Q: The target is an IrrE N-terminal-like domain-containing protein from Bacteroidales.

Target sequence: MKIKWFESFPENPTNPARTDMQNGVIEINRQAYNLLPSHTKQFVIHHEMGHFVLKTLDECKADDYALSQMALKTKYSLRNHIDSVYLLARDDVKRKYHALMSVLTVMANLGDKEAIKLLQNR

Starting minibinder: SFDDDEDYTPEEEKDEQELFSLFRRALRGDKEAKKELEELIKEMSKKTTSPQIKFLLEVVEYLADKN

Backbone model:
Amino acid sequence: MKIKWFESFPENPTNPARTDMQNGVIEINRQAYNLLPSHTKQFVIHHEMGHFVLKTLDECKADDYALSQMALKTKYSLRNHIDSVYLLARDDVKRKYHALMSVLTVMANLGDKEAIKLLQNR
Amino acid sequence: SFDDDEDYTPEEEKDEQELFSLFRRALRGDKEAKKELEELIKEMSKKTTSPQIKFLLEVVEYLADKN
Repeated sequence: MKIKWFESFPENPTNPARTDMQNGVIEINRQAYNLLPSHTKQFVIHHEMGHFVLKTLDECKADDYALSQMALKTKYSLRNHIDSVYLLARDDVKRKYHALMSVLTVMANLGDKEAIKLLQNR
Repeated sequence: SFDDDEDYTPEEEKDEQELFSLFRRALRGDKEAKKELEELIKEMSKKTTSPQIKFLLEVVEYLADKN
């Protein structure tokens, strides 16, 4: 996987990155990417890698890939995931809801009883 | 891609945007936002008949309390 930097994306000036899956290139919009918090910069790279690794256009699957690469690395990993998805998803309610469910599932897999109860009573 | 858009009702969008904005601030440690979030959750819980919104509110409350 190669990373190419562009000064901007003229047609999508607020999109911080995109994946050329055919050529295995993550393209970065410097102007948008450099405005992001550090944890969101990391999320963006893993999210775009998810599109390539999973061969998918599905945003929720790419978000889950990013979570899988970053989860539990710090005590703030799960909140940072939610923060990054909510910052970048704009009006995509499906992605926002999915991020909550993914984090709740991580908590449940760690044995948190309230998370398990919430998933069971869904 | 991070620039997908979906159609949404203005009322649903407004309620969710306020909830999510307070939630993000509460997750980062903003104690005033956490108090406002708790009040908004109570208000929305009393008004909604949507099982999906009720569940969303429970998850948001749980995650805000864990952080």

A: Nothing here is measured in a lab: the structures are computed, and each effect is judged from the predicted interface.

Q: The first step is L27I+F55Y. Binder Leu27, in helix 1, touches target Arg79 and Ile82, while Phe55, in helix 3, lies against target Met101, Leu118 and Arg122. What happens?

A: Predicted binding is greatly improved. Ile27 touches the same residues, though a backbone hydrogen bond to Arg79 is absent here. Tyr55 keeps the ring's contacts and adds a hydrogen bond to the backbone of Leu118. That bond may help, but neither substitution is tested alone. This design becomes the reference, the best so far, on which further steps build.

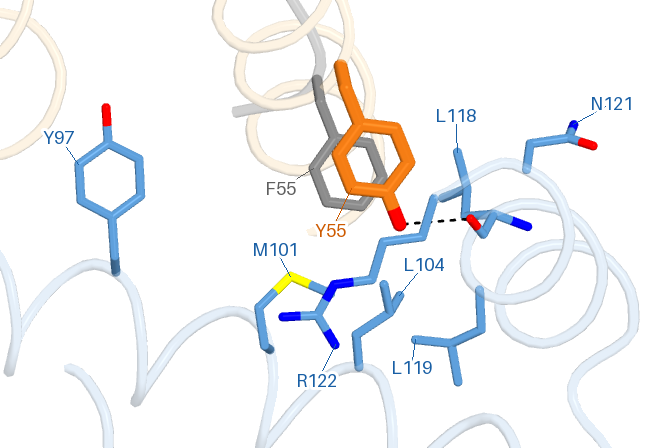
F55Y is shown near target Met101, Leu118 and Arg122, with the old side chain gray, the new one orange and target residues blue. The close-ups each come from a single predicted structure, whose polar contacts are dashed; some don't hold up in repeat predictions, and the text doesn't count them.

Q: What about Y62K? Binder Tyr62, in helix 3, contacts target Leu104, Met107, Glu114 and Leu118 and hydrogen-bonds to Asp112.

A: It scores far below the reference and is dropped. Lys62 reaches only Leu118. Despite the acidic residues nearby, it forms no salt bridge, and a thin, flexible chain probably cannot replace the ring's broad packing.

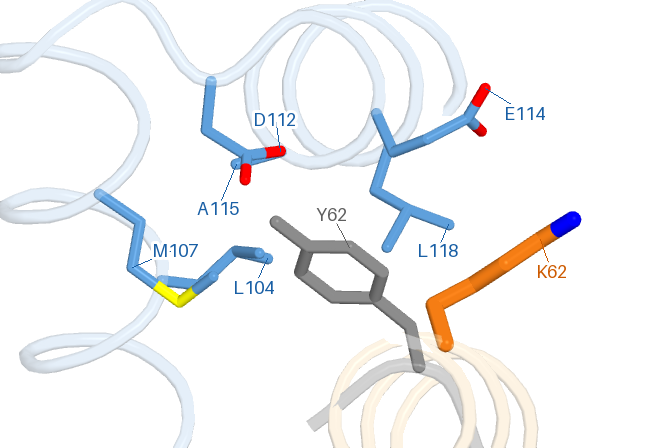
Y62K is shown with target Leu104, Met107, Asp112, Glu114 and Leu118.

Q: Next is R24K, in helix 1. Binder Arg24 rests against target Tyr86 and Leu87 and forms both a salt bridge and a backbone hydrogen bond with Asp83.

A: Predicted binding is reduced, so arginine stays. Lys24 retains only the Tyr86 contact. The charge is the same, which suggests that arginine's longer reach and flat, hydrogen-bonding guanidinium group are what suit this spot.

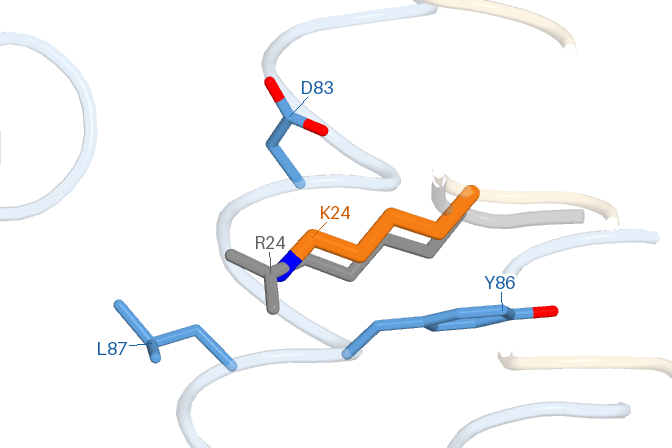
R24K is shown beside target Asp83, Tyr86 and Leu87.

Q: How does L56A fare? Binder Leu56, in helix 3, touches target Tyr97.

A: It is computed to be strongly unfavorable and is discarded. Ala56 still touches Tyr97. Elsewhere, binder Val60 meets target Leu100, binder Leu63 meets target Val103, and Arg24 loses its hydrogen bond to the Asp83 backbone. These changes hardly explain so large an effect; the smaller side chain may leave a cavity or support the binder's helices less well.

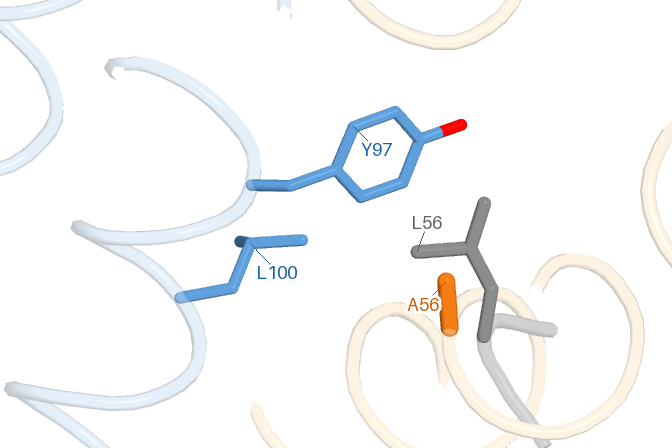
L56A is shown near target Tyr97 and Leu100.

Q: And Y62R, replacing the binder tyrosine that bonds to target Asp112 and lies against Leu104, Met107, Glu114 and Leu118?

A: This is expected to hurt badly, and Tyr62 stays. Arg62 touches only Glu114 and Leu118, and the binder settles into a different position. Both positive replacements lose Leu104, Met107 and the Asp112 bond, so the site seems to prefer a ring with a polar tip.

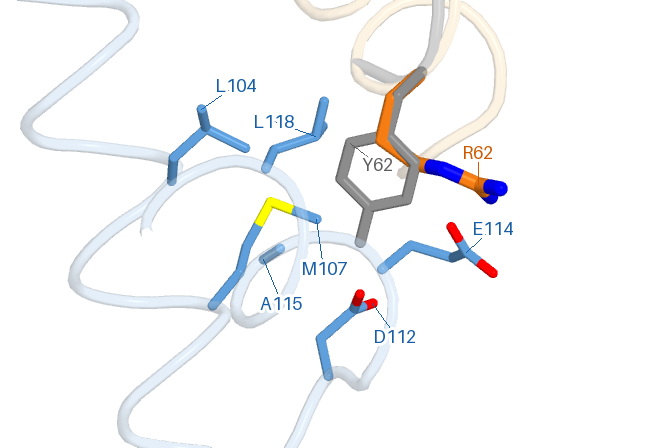
Y62R is shown among target Leu104, Met107, Asp112, Glu114 and Leu118.

Q: R28K changes a helix 1 arginine that forms a salt bridge with target Asp83. What is the effect?

A: Predicted binding is improved, and this becomes the reference. Lys28 keeps the salt bridge, while binder Arg24 loses its hydrogen bond to the Asp83 backbone. The contacts do not account for the gain. The same swap is unfavorable at position 24, so even a conservative substitution depends on its setting.

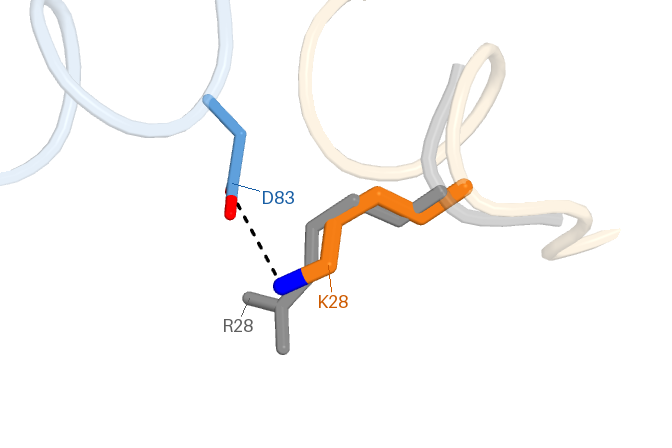
R28K is shown next to target Asp83.

Q: Now E16I. Binder Glu16, in helix 1, only grazes target Val93.

A: The variant scores above the reference and replaces it. Ile16 makes fuller contact with Val93. A branched hydrocarbon is probably a better neighbor for valine than a carboxylate, which prefers to stay in water.

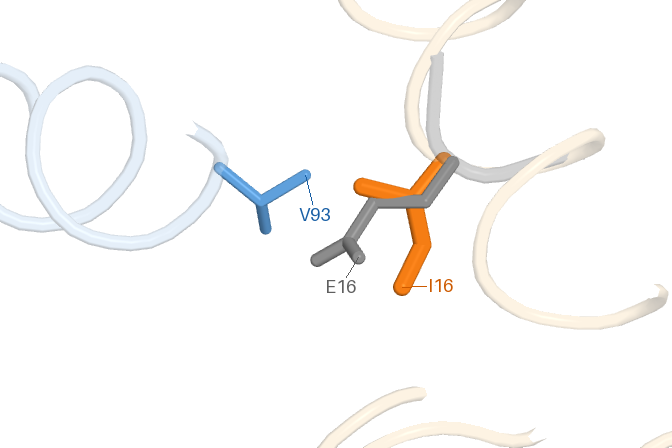
E16I is shown beside target Val93.

Q: What does F20R do? Binder Phe20, in helix 1, sits among target Tyr86, Val93, Lys96 and Tyr97.

A: Predicted binding is sharply reduced, and the substitution is rejected. No reliable arrangement of the complex emerges, so Arg20's contacts cannot be described. Placing a positive charge in a largely nonpolar pocket, close to Lys96, is a likely cause.

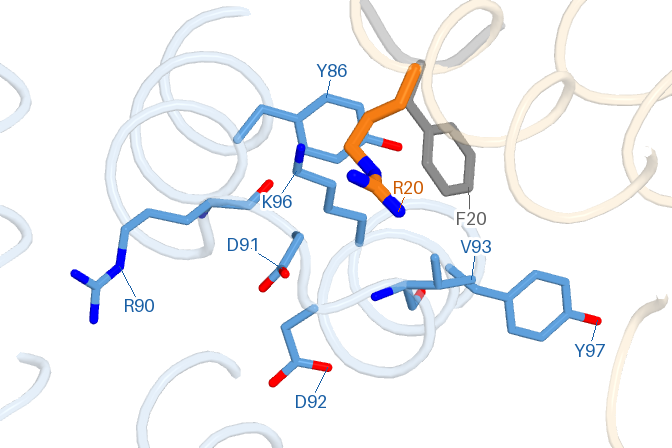
F20R, laid onto the earlier design's pose, is shown with target Tyr86, Val93, Lys96 and Tyr97.

Q: Consider K28H+N67H. Binder Lys28 pairs with target Asp83, and Asn67, at the binder's C-terminus, has no consistent partner.

A: The pair is computed to be unfavorable and is not kept. His28 touches target Arg79 and trades the Asp83 salt bridge for a hydrogen bond, while His67 brushes Arg79. Binder Asp3 and Gln17 gain polar links to target Arg122 and Lys96, but binder Phe23 and Val59 lose touch with target Tyr86 and Leu100, respectively. Histidine's usually neutral ring may suit Asp83 less well, though the substitutions cannot be separated.

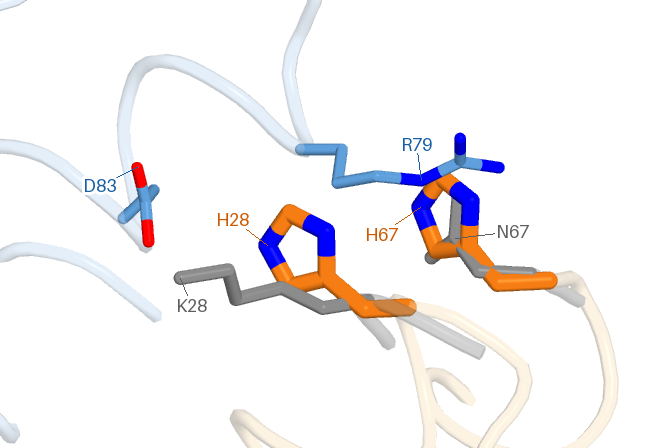
K28H+N67H is shown with target Arg79 and Asp83.

Q: Then K66L, near the end of helix 3. Binder Lys66 touches target Met107 and forms a salt bridge with Asp112.

A: Predicted binding is essentially unchanged, so the reference stands. Leu66 keeps Met107, touches target Lys75 and makes a backbone hydrogen bond to Arg79. Binder Tyr55 and Tyr62 also pick up target Asn121 and Met107, respectively. Either these contacts offset the lost salt bridge, or it contributes little.

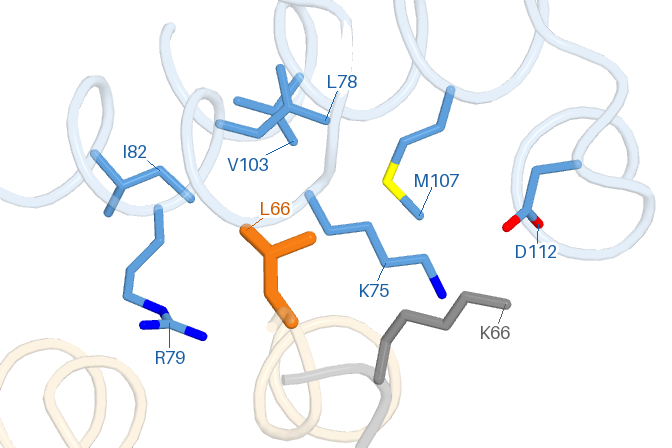
K66L is shown near target Lys75, Arg79, Met107 and Asp112.

Q: What about L63I? Binder Leu63, in helix 3, meets target Leu100, Leu104 and Met107.

A: It scores level with the reference, and leucine stays. Ile63 meets the same residues; elsewhere, Tyr62 gains target Met107 and Phe20 loses target Val93. This hydrophobic patch appears to accept either branching pattern.

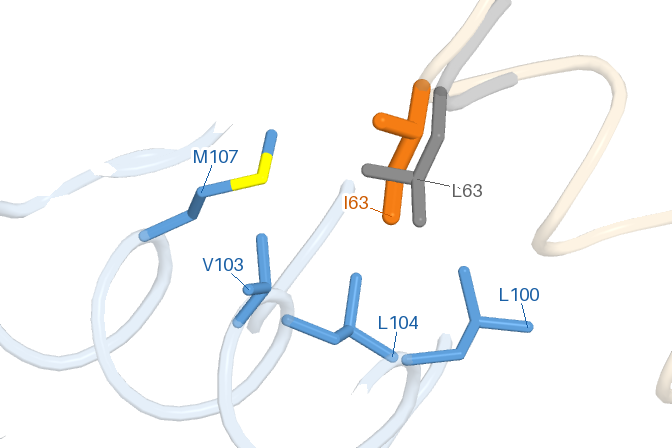
L63I is shown against target Leu100, Val103, Leu104 and Met107.

Q: How about F20W, at the binder phenylalanine surrounded by target Tyr86, Val93, Lys96 and Tyr97?

A: It is expected to hurt greatly, so Phe20 remains. Trp20 keeps Tyr86 and Lys96 and reaches Leu100, but loses Val93 and Tyr97. Binder Ile16 also parts from Val93, and Gln17 from target Asp91. The larger ring probably displaces this stretch of helix. Taken with F20R, this suggests a pocket selective for both shape and nonpolar character.

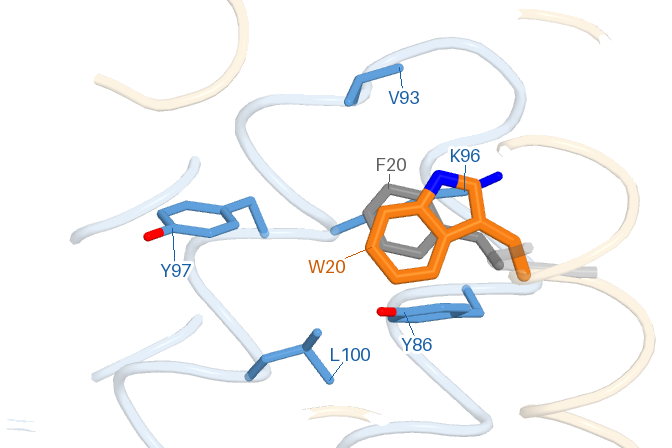
F20W is shown among target Tyr86, Val93, Lys96, Tyr97 and Leu100.

Q: Next comes Q17P+Y55V. Binder Gln17, in helix 1, touches target Val93 and hydrogen-bonds to the Asp91 backbone. Tyr55 contacts target Met101, Leu118 and Arg122 and bonds to the Leu118 backbone.

A: Predicted binding is reduced, and neither is carried forward. Pro17 has no lasting target contact, and Val55 touches only Arg122. Binder Val59 gains target Leu118, while Leu63 loses target Leu104. Proline tends to disrupt helices and valine lacks tyrosine's reach and hydroxyl, so either or both could be responsible.

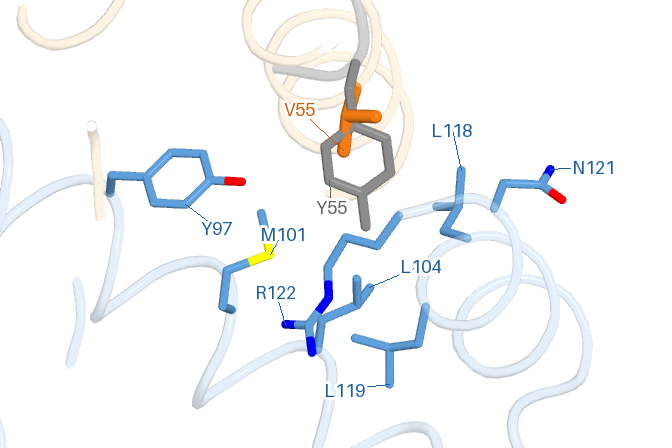
Y55V is shown near target Met101, Leu118 and Arg122.

Q: What does I16V do, given that binder Ile16 leans on target Val93?

A: It is computed to be about neutral, and the reference keeps isoleucine. Val16 still contacts Val93. Together with E16I, this suggests that nonpolar character matters more here than exact length.

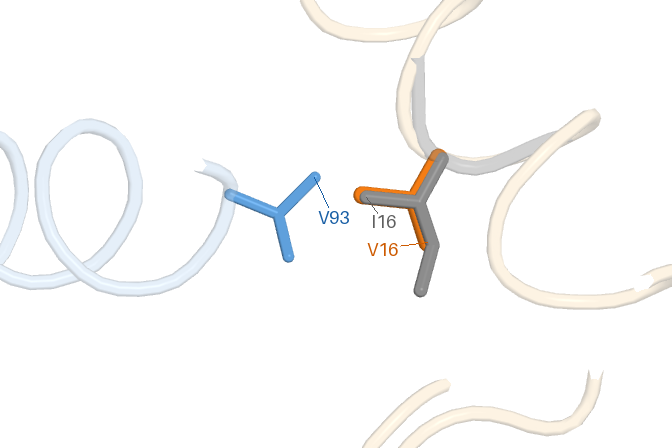
I16V is shown beside target Val93.

Q: And Q17R+R24M? Binder Gln17 touches target Val93 and bonds to the Asp91 backbone, while Arg24 pairs with target Asp83 and lies along Tyr86 and Leu87.

A: This scores below the reference and is set aside. Arg17 keeps Val93 and swaps the backbone bond for a salt bridge with Asp91. Met24 touches Ile82, Asp83 and Tyr86, but has neither the salt bridge nor the Leu87 contact. Binder Phe23, Val59 and Leu63 also lose some packing. R24K gives up the same Asp83 and Leu87 interactions, making position 24 a plausible cause, although Arg17 may contribute.

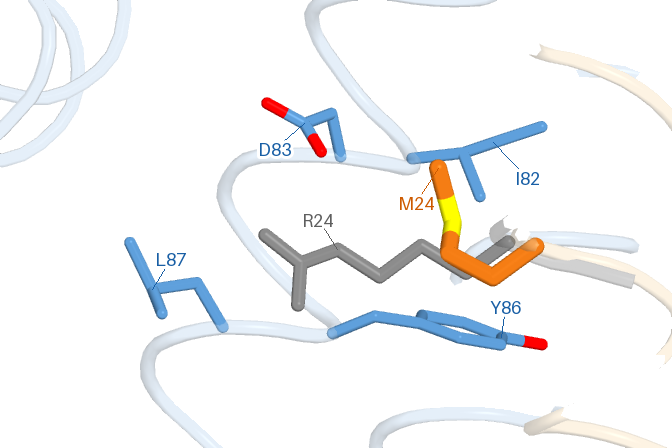
R24M is shown with target Ile82, Asp83, Tyr86 and Leu87.

Q: What of E13N+V59L? Binder Glu13, in helix 1, touches target Val93, and Val59, in helix 3, contacts target Leu100, Met101 and Leu104.

A: Predicted binding is about the same, so the reference is retained. Asn13 has no regular partner, and Leu59 keeps Leu100 and Leu104 but not Met101. Binder Tyr62 exchanges packing against target Asp112 for Leu104, Met107 and Ala115, while Leu63 loses Leu104. The hydrophobic face seems able to rearrange, though opposing effects could be cancelling.

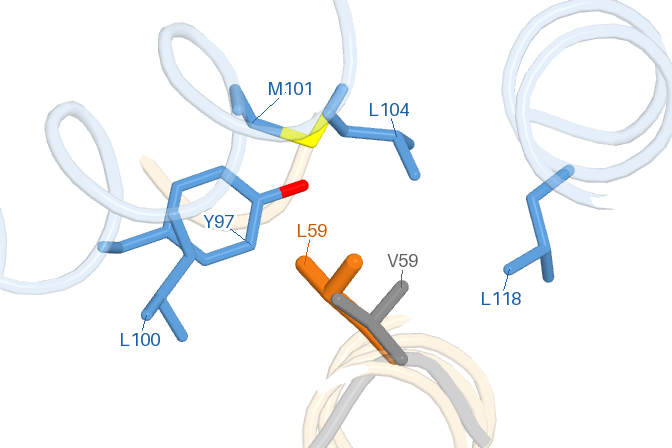
V59L is shown near target Leu100, Met101 and Leu104.

Q: Which design is best overall?

A: The one carrying E16I+L27I+R28K+F55Y. It scores far above the start, and its interface is predicted with confidence.

Final sequence: SFDDDEDYTPEEEKDIQELFSLFRRAIKGDKEAKKELEELIKEMSKKTTSPQIKYLLEVVEYLADKN

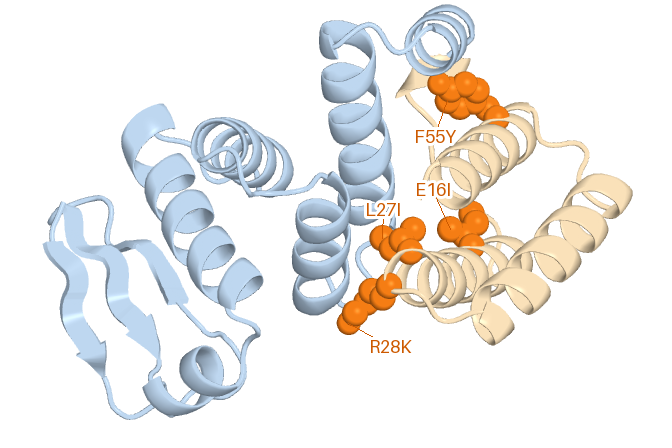
The whole final complex is shown with the target pale blue, the binder pale orange and side chains that differ from the start as orange spheres.

Q: What does this target want from a binder?

A: The predictions favor two helices presenting well-fitted nonpolar side chains, supported by polar contacts.

On binder helix 1, they favor Phe20 in the pocket lined by target Tyr86, Val93, Lys96 and Tyr97, and isoleucine or valine at 16 against Val93. Target Asp83 is best served by Arg24 and Lys28. Binder Phe23 and Ile27 cover target Ile82, though neither is tested alone.

On helix 3, they favor Tyr62 bonding to target Asp112 and Leu56 against Tyr97. Tyr55 reaches the target's Leu118 backbone, although its benefit is seen only alongside Ile27. Aliphatic residues at 59 and 63 cover target Leu100 and Leu104 with some latitude, and position 66 accepts lysine or leucine.

The substitutions to avoid, by these predictions, are arginine or tryptophan at 20, lysine or arginine at 62, alanine at 56 and lysine at 24. A nearby opposite charge alone does not appear to justify a substitution; the side chain also has to fit.